# Editing a minibinder against a WbuC cupin domain

A proline in a loop of the target, followed by a run of arginines, marks the spot where this minibinder's first helix came to rest. The target is the cupin fold metalloprotein WbuC cupin domain-containing protein from Pseudomonadota, possibly represented here by a single domain.

Target sequence: MRVIEASELAELSARAAQLPRRRLNLNLHGEPADPVQRMVIAFEPDTYIRAHRHPAQFETFILLQGRCSLLTFAEDGAVERRIELADDATRVVEIPAGTWHSLVSGAPGTQVVEVKPGPYQPTTEADFAAWAPPEGHAAAAACRDWIRGCRIGERFNFQG

Starting binder, 78 residues: MTEEERKEAIEYFIAVVEDAIDDAGRAYKKPGDIEEYKAKLRELAAQLRALYNSGEPFSEEKLARARAIADKMDPYDI

Co-folded model of the target and the binder:
């Protein structure tokens, strides 16, 4: 049995806020081969999550604390759905395999639980959205800010 | 990207890999030797720093090489 205390979750967010990526995972599964991946993701408002897909894996997101937005995109990058996760609103969302998506934190200390099938599969370049700047790119902050404010049908313009 | 932006991107990759060394045993633990995982990250950081300090211009090719090194940091191994 594994019990995650509130102090451990608080430490996770405090550390995430100090990291260059402003995010940190706490994996509950013991190894990459586990048939079910489960993790706590701590991420901050300035975290950039590049839009991506998992061709063979669904993902369930459960809000633990804070608030965030889940966005889904068409193949060409147009926003299809925007789901706001918050204590007094939606707390749970599941996206099917192959869905282009990203998240953006709306509050310091935001945490979600992510569940998806195993085994672990790293995301390859083909499964990152070509219209989204790669992590570390100068345009990444602008893309994150666009994800925070974008509406259904809008696209981000990235020149590479 | 400008040459300065490519330089900053490589600095970012170095920071990401080096800070992950301290978290390898805190955020994600594998059965076995955590020191082996830290040694992998130190090697990747050393490769990034050698490329950064090579004296070569911060071209698109240098950035692509740096990204390829950073991508060897498997998030699962942290």
């Amino acid at each position: 049995m594994r019990v995650i205390e509130a102090s451990e979750l608080a430490e996770l967010s405090a550390r995430a806020a100090q990291l260059p990526r402003r995010r940190l995972n706490l994996n509950l599964h013991g190894e990459p081969a586990d048939p079910v991946q489960r993790m706590v993701i701590a991420f901050e408002p300035d975290t950039y999550i590049r839009a991506h897909r998992h061709p063979a894996q669904f993902e369930t997101f459960i809000l633990l604390q804070g608030r965030c937005s889940l966005l889904t995109f068409a193949e060409d990058g147009a926003v299809e759905r925007r789901i706001e996760l918050a204590d007094d609103a939606t707390r749970v969302v599941e996206i099917p395999a192959g869905t282009w998506h990203s998240l953006v934190s709306g509050a310091p200390g935001t945490q979600v639980v992510e569940v998806k099938p195993g085994p672990y599969q790293p995301t390859t370049e083909a499964d990152f959205a070509a219209w989204a700047p790669p992590e570390g790119h100068a345009a990444a902050a602008a893309c994150r800010d666009w994800i925070r404010g974008c509406r259904i049908g809008e696209r981000f313009n990235f020149q590479g | 990207m400008t040459e300065e932006e490519r330089k900053e991107a490589i600095e970012y990759f170095i920071a990401v890999v080096e800070d992950a060394i301290d978290d390898a045993g805190r955020a994600y633990k594998k059965p076995g030797d955590i020191e082996e995982y830290k040694a992998k990250l130190r090697e990747l950081a050393a490769q990034l720093r050698a490329l950064y300090n090579s004296g070569e211009p911060f071209s698109e090719e240098k950035l692509a090489r740096a990204r390829a090194i950073a991508d060897k940091m498997d998030p699962y191994d942290i």

All structures and binding effects described here were computed, and none has been checked by experiment.

At the start, binder Tyr12, Ala15, Val16 and Asp19 gathered around that proline, target Pro20. The loop after the first helix reached target Glu11, Arg15 and Leu24, while the binder's tail lay against target Tyr120. Each candidate carried edits to the binder and was compared with the parent sequence, the best design up to that point.

## 1. Pro31Glu

Pro31Glu made predicted binding much weaker. Neither residue, in the binder's second helix, kept a steady contact with the target, yet the binder adopted a different pose. Proline restricts the backbone, so its removal may have altered the binder's shape, but the contacts offer no explanation.

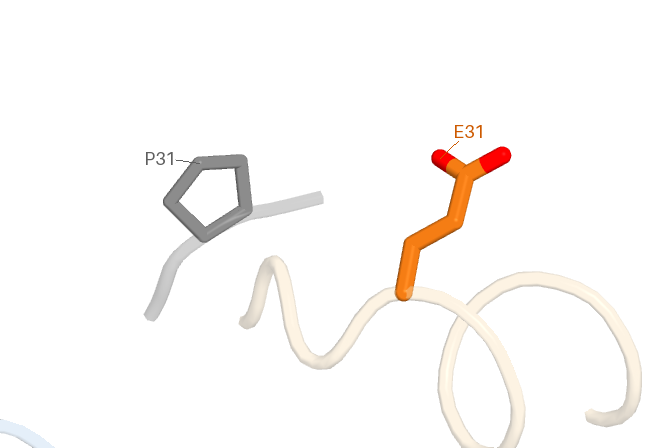
Pro31Glu with the old binder laid onto the new pose, the old side chain gray and the new orange; target residues, blue in close-ups, are too distant to appear. The close-ups each come from a single predicted structure, whose polar contacts are dashed; some don't hold up in repeat predictions, and the text doesn't count them.

## 2. Tyr12Asp

With Tyr12Asp, computed binding went down sharply. From the first helix, tyrosine had rested against target Pro20, Glu135 and Gly136 and hydrogen-bonded to Glu135. The candidate could not be placed reliably. Aspartate probably failed to cover that surface, and it would bring negative charge toward the glutamate.

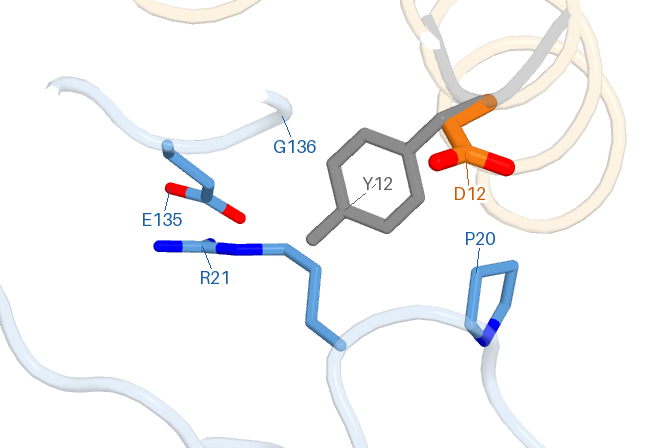
Tyr12Asp laid onto the earlier pose, with target Pro20, Arg21, Glu135 and Gly136.

## 3. Arg26Tyr/Lys29Glu

The Arg26Tyr/Lys29Glu candidate was predicted to bind more tightly and became the parent sequence. In the binder's loop, Arg26 had formed a salt bridge with target Glu11. Tyrosine instead nestled against target Leu12, Leu24 and Leu26, with a hydrogen bond between its backbone and that of target Asn27. Binder Glu29 only grazed target Arg2 and Gly30, where lysine had made no lasting contact.

Elsewhere, binder Ala27 gained a backbone hydrogen bond to target Asn27, and binder Ile78 met target Phe128. Covering the leucines with an aromatic ring is the likeliest benefit, although neither edit was tested alone.

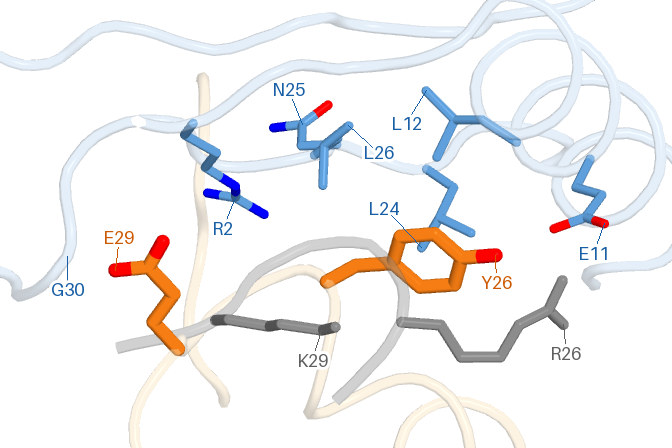
Arg26Tyr/Lys29Glu with the old binder laid onto the new pose, near target Arg2, Glu11, Leu12, Leu24 and Leu26.

## 4. Ala27Gly/Tyr76Glu

Ala27Gly/Tyr76Glu weakened the modelled interaction. In the tail, Tyr76 had leaned on target Asn25 and Asn27, whereas glutamate made only glancing contacts. The backbone hydrogen bond from binder position 27 moved from target Asn27 to Arg2. Lost ring packing or a more flexible, glycine-containing loop could account for the decline.

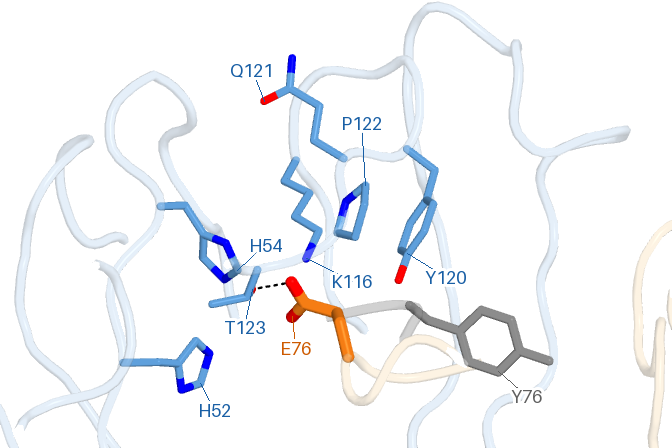
Tyr76Glu with the old binder laid onto the new pose, near target His52, Tyr120 and Thr123.

## 5. Asp23Glu/Asp77Leu

The predicted effect of Asp23Glu/Asp77Leu was strongly negative. At binder loop position 23, glutamate preserved the salt bridge to target Arg15 and additionally reached target Leu19. In the tail, leucine gave up aspartate's salt bridge to target Lys116 and scarcely met the target. The pose shifted, and binder Tyr26 lost its backbone hydrogen bond. Keeping the charge at position 23 was thus insufficient here, though either edit could be responsible.

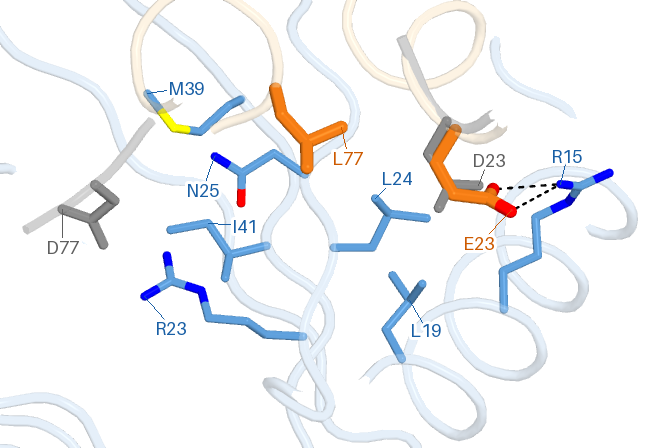
Asp23Glu/Asp77Leu with target Arg15, Leu19, Arg23 and Leu24.

## 6. Asp74Arg/Asp77Phe/Ile78Arg

Asp74Arg/Asp77Phe/Ile78Arg left predicted binding about the same and was not kept. Binder position 74, previously brushing target Tyr120, gained a salt bridge to target Glu135. Binder Phe77 lay against target Leu24, giving up both attraction to target Lys116 and an unfavorable proximity to target Glu114.

Binder position 78 exchanged target His52 and Phe128 for Met39 and Tyr120 and added hydrogen bonds, but brought positive charge near target Lys116. Gains and losses in the tail may have cancelled.

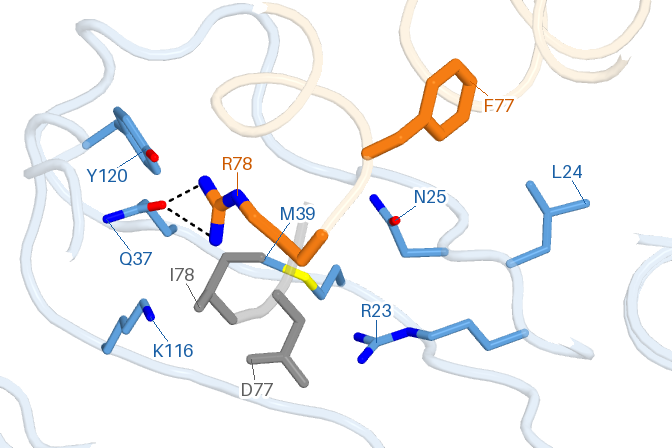
Ile78Arg and Asp77Phe with the old binder laid onto the new pose, near target Leu24, Gln37, Met39, Lys116 and Tyr120.

## 7. Tyr12Phe/Pro75Arg

After Tyr12Phe/Pro75Arg, computed binding was essentially unchanged, and the parent sequence stayed. Phenylalanine retained tyrosine's packing without the hydrogen bond to target Glu135. In the tail, Arg75 replaced proline's backbone hydrogen bond to target Tyr120 with a salt bridge to Glu135, while approaching the like-charged target Arg21. The tyrosine hydroxyl looked dispensable, although the arginine could have masked its loss.

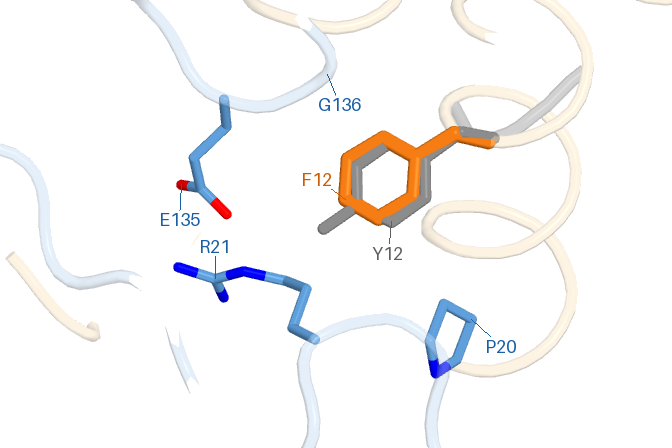
Tyr12Phe with target Pro20, Arg21, Glu135 and Gly136.

## 8. Tyr76His

Tyr76His strengthened the modelled interaction and was carried forward. Tyrosine had contacted target Asn25 and Asn27; histidine hydrogen-bonded to Asn27 and fitted against it and target Pro32. This lone edit earned the credit, even though binder Ile78 lost touch with target Phe128. A smaller ring with hydrogen-bonding nitrogens seems to suit this partly polar surface.

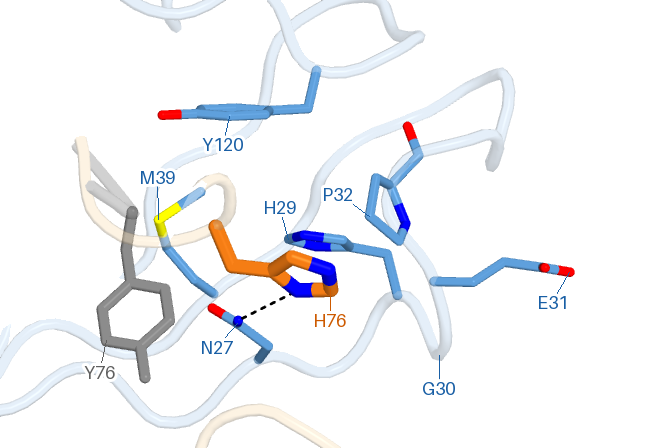
Tyr76His with target Asn27, His29, Pro32 and Tyr120.

## 9. Tyr12His/Ala15Leu/Pro75Val

Predicted binding was far weaker with Tyr12His/Ala15Leu/Pro75Val, and no dependable pose emerged. Binder Tyr12 and Ala15 had both touched target Pro20, while binder Pro75 had engaged target Tyr120. Histidine may have been too small or polar, or leucine too bulky beside the proline, but the edits cannot be separated.

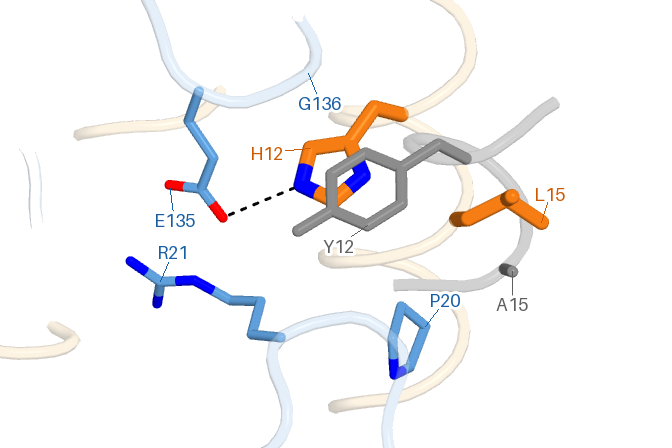
Tyr12His and Ala15Leu with target Pro20, Arg21, Glu135 and Gly136.

## 10. Ala27Leu/Ala46Ser/Asn53Asp

Computed binding went up with Ala27Leu/Ala46Ser/Asn53Asp, and all three edits entered the parent sequence. Leucine kept alanine's backbone hydrogen bond to target Asn27. Positions 46 and 53, in the binder's second helix, had no persistent target contact before or after.

The new contacts appeared in the tail, where binder Asp77 gained packing and a backbone hydrogen bond with target Arg23, and binder Ile78 reached target Thr123. The effect may have been indirect, since contacts at the edited positions do not explain it.

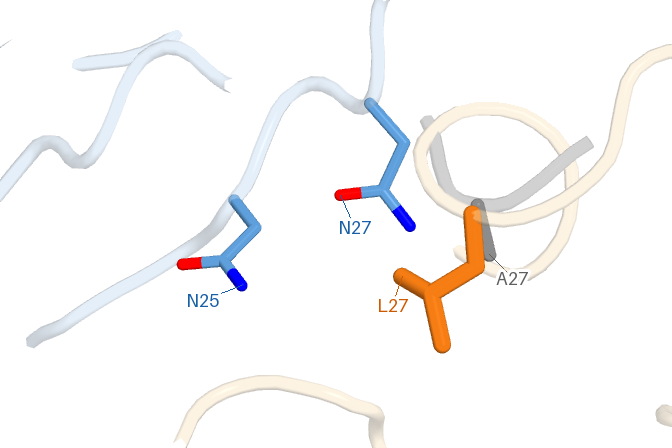
Ala27Leu with target Asn25 and Asn27.

## 11. Asp19Leu/Arg67Lys/His76Glu

The Asp19Leu/Arg67Lys/His76Glu candidate was predicted to bind much more weakly. Binder Leu19 still touched target Pro20 but lacked aspartate's backbone hydrogen bond to target Arg15. In the binder's third helix, Lys67 lost arginine's hydrogen bond to the backbone of target Glu135 and paired with target Glu125, close to the positive target Arg50.

Binder Glu76 hydrogen-bonded to target Asn27 and His29 but gave up histidine's contacts in this parent with target Asn25 and Pro32. The new polar contacts apparently did not repay the losses.

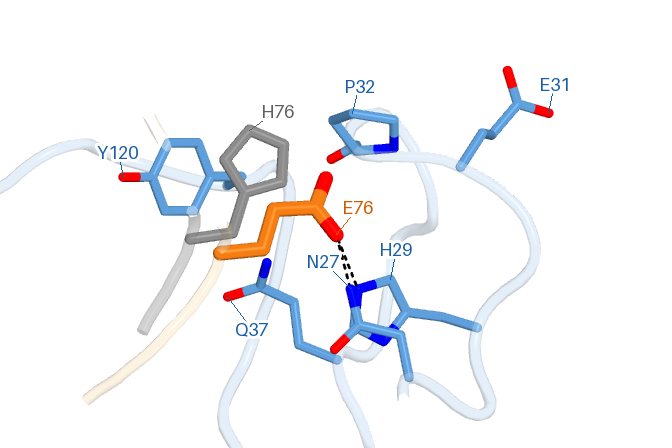
His76Glu with target Asn27, His29, Pro32 and Tyr120.

## 12. Glu5Ile/Asp23Gln

Glu5Ile/Asp23Gln had a large negative effect on predicted binding. Glutamine touched target Leu19 and Leu24 but, being neutral, could not keep aspartate's salt bridge to target Arg15. Binder Asp19 also lost its hydrogen bond to that arginine. In the first helix, isoleucine barely reached target Ala138, where glutamate had rested. Loosening the hold on Arg15 is a plausible cause, though it was not isolated.

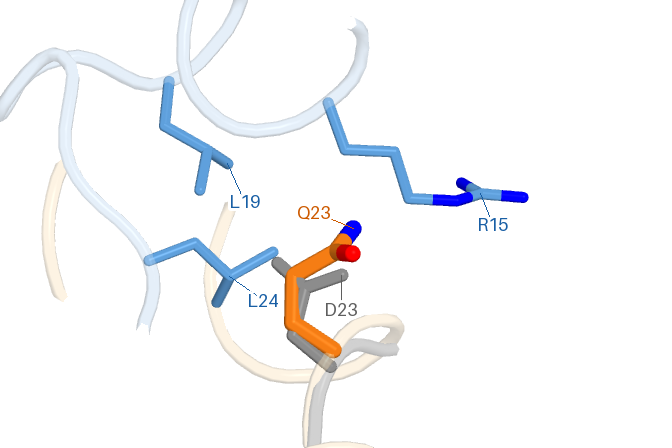
Asp23Gln with target Arg15, Leu19 and Leu24.

## 13. Glu5Tyr/Asp23Ser/Glu29Arg

The modelled interaction got weaker with Glu5Tyr/Asp23Ser/Glu29Arg. Tyrosine maintained the contact with target Ala138, serine reduced the salt bridge with target Arg15 to a hydrogen bond, and the new arginine sat against the like-charged target Arg2.

The decline was smaller than with glutamate or glutamine at binder position 23. That suggests short length matters there as well as charge, although the accompanying edits differed each time.

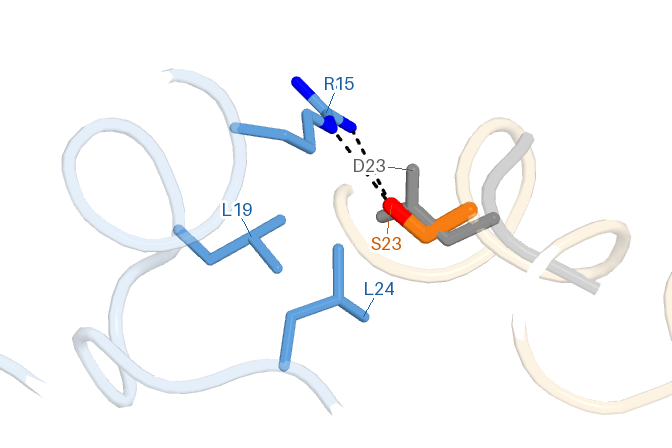
Asp23Ser with target Arg15, Leu19 and Leu24.

## 14. Tyr12Asn/Phe13Tyr/Asp77Glu

Tyr12Asn/Phe13Tyr/Asp77Glu sent computed binding steeply down and left the binder's placement uncertain. In the parent sequence, Phe13 had only skimmed target Glu135 and Gly136, while Asp77 had formed salt bridges with target Arg21 and Arg23. Removing the ring at binder position 12 is the leading suspect, given Tyr12Asp, but the other edits may have contributed.

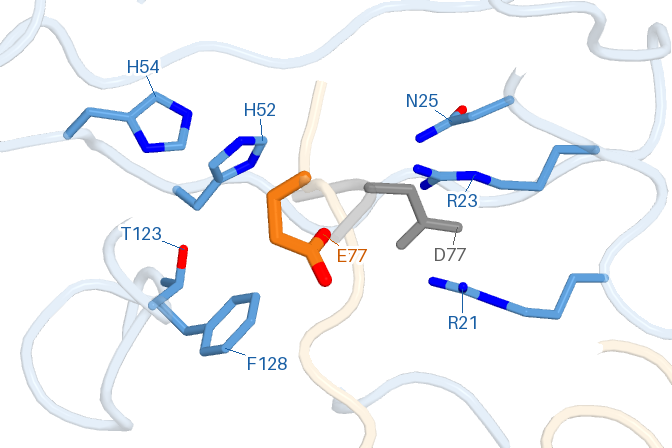
Asp77Glu with target Arg21, Arg23, Asn25 and His52.

## 15. Tyr12Phe

Tyr12Phe alone made no appreciable difference to predicted binding and was not adopted. Phenylalanine covered target Pro20, Glu135 and Gly136 as tyrosine had, losing only the hydrogen bond to Glu135. With no other edit to compensate, this implies that the ring mattered much more than its hydroxyl.

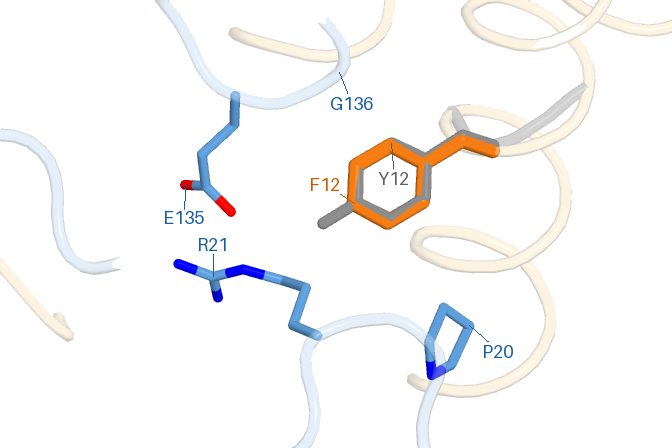
Tyr12Phe beside target Pro20, Arg21, Glu135 and Gly136.

## 16. Ala15Val/Asp74Phe

With Ala15Val/Asp74Phe, the modelled interaction became much weaker. Valine still met target Pro20, but phenylalanine lost aspartate's hydrogen bond to target Tyr120 and hardly touched that ring. Nearby, binder His76 left target Pro32, and binder Asp77 lost its salt bridge to target Arg21.

An earlier candidate had tolerated arginine at position 74, so aspartate was not always required. A hydrophobic residue may have rearranged the tail, or branched valine may have fitted the helix poorly.

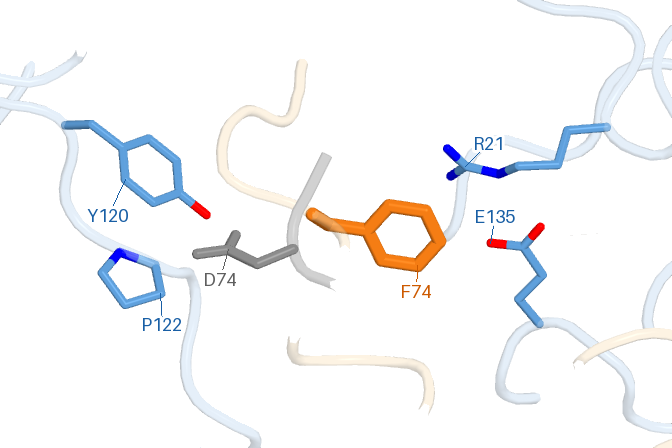
Asp74Phe with target Arg21, Tyr120, Pro122 and Glu135.

## 17. Ala9Lys/Pro75Gln

Ala9Lys/Pro75Gln greatly weakened predicted binding, and the complex had no trustworthy arrangement. Ala9, in the binder's first helix, had lightly touched target Gly136, as binder Pro75 had target Arg21 and Asn25. Such faint contacts explain little. Since a candidate containing Pro75Arg had been tolerated, crowding by the long lysine is one possibility.

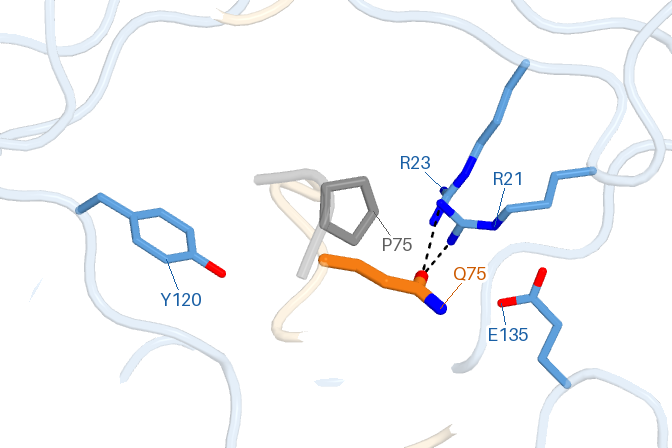
Pro75Gln with target Arg21, Arg23, Tyr120 and Glu135.

## The resulting design

Candidate 10 was the best overall, with a confidently modelled interface and much stronger predicted binding than the start. It carried Arg26Tyr/Ala27Leu/Lys29Glu/Ala46Ser/Asn53Asp/Tyr76His.

Final sequence: MTEEERKEAIEYFIAVVEDAIDDAGYLYEKPGDIEEYKAKLRELASQLRALYDSGEPFSEEKLARARAIADKMDPHDI

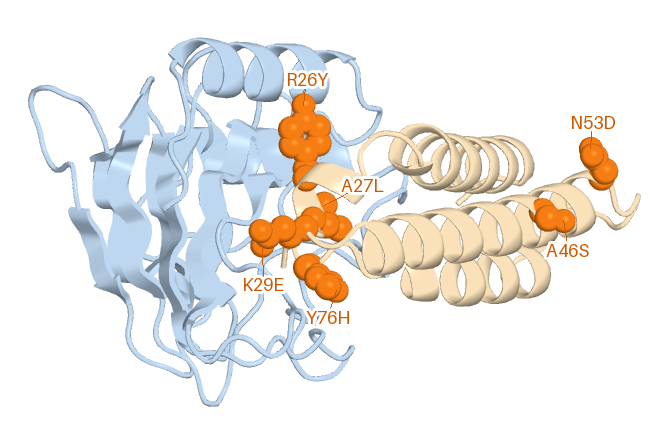
The whole final complex, with the target pale blue, the binder pale orange and side chains that differ from the start as orange spheres.

## What this target wants from a binder

The predictions favor tyrosine or phenylalanine at binder position 12, lying against target Pro20, Glu135 and Gly136. In the following loop, they favor a short, acidic Asp23 facing target Arg15 and an aromatic Tyr26 over target Leu12, Leu24 and Leu26, with the binder's backbone hydrogen-bonded to target Asn27.

In the tail, the clearest preference is histidine at position 76, beside target Pro32. Binder Asp74 against target Tyr120, Asp77 against target Arg21 and Arg23, and Ile78 against target His52, Thr123 and Phe128 completed this part of the interface, although a quite different combination did about as well in an earlier parent sequence.

The predictions argue most directly against aspartate at binder position 12 and glutamate in place of binder Pro31. Less certainly, because the edits came in groups, they discourage other small polar residues at 12, larger side chains at 9 and 15, longer or neutral ones at 23, phenylalanine at 74 and glutamate at 76.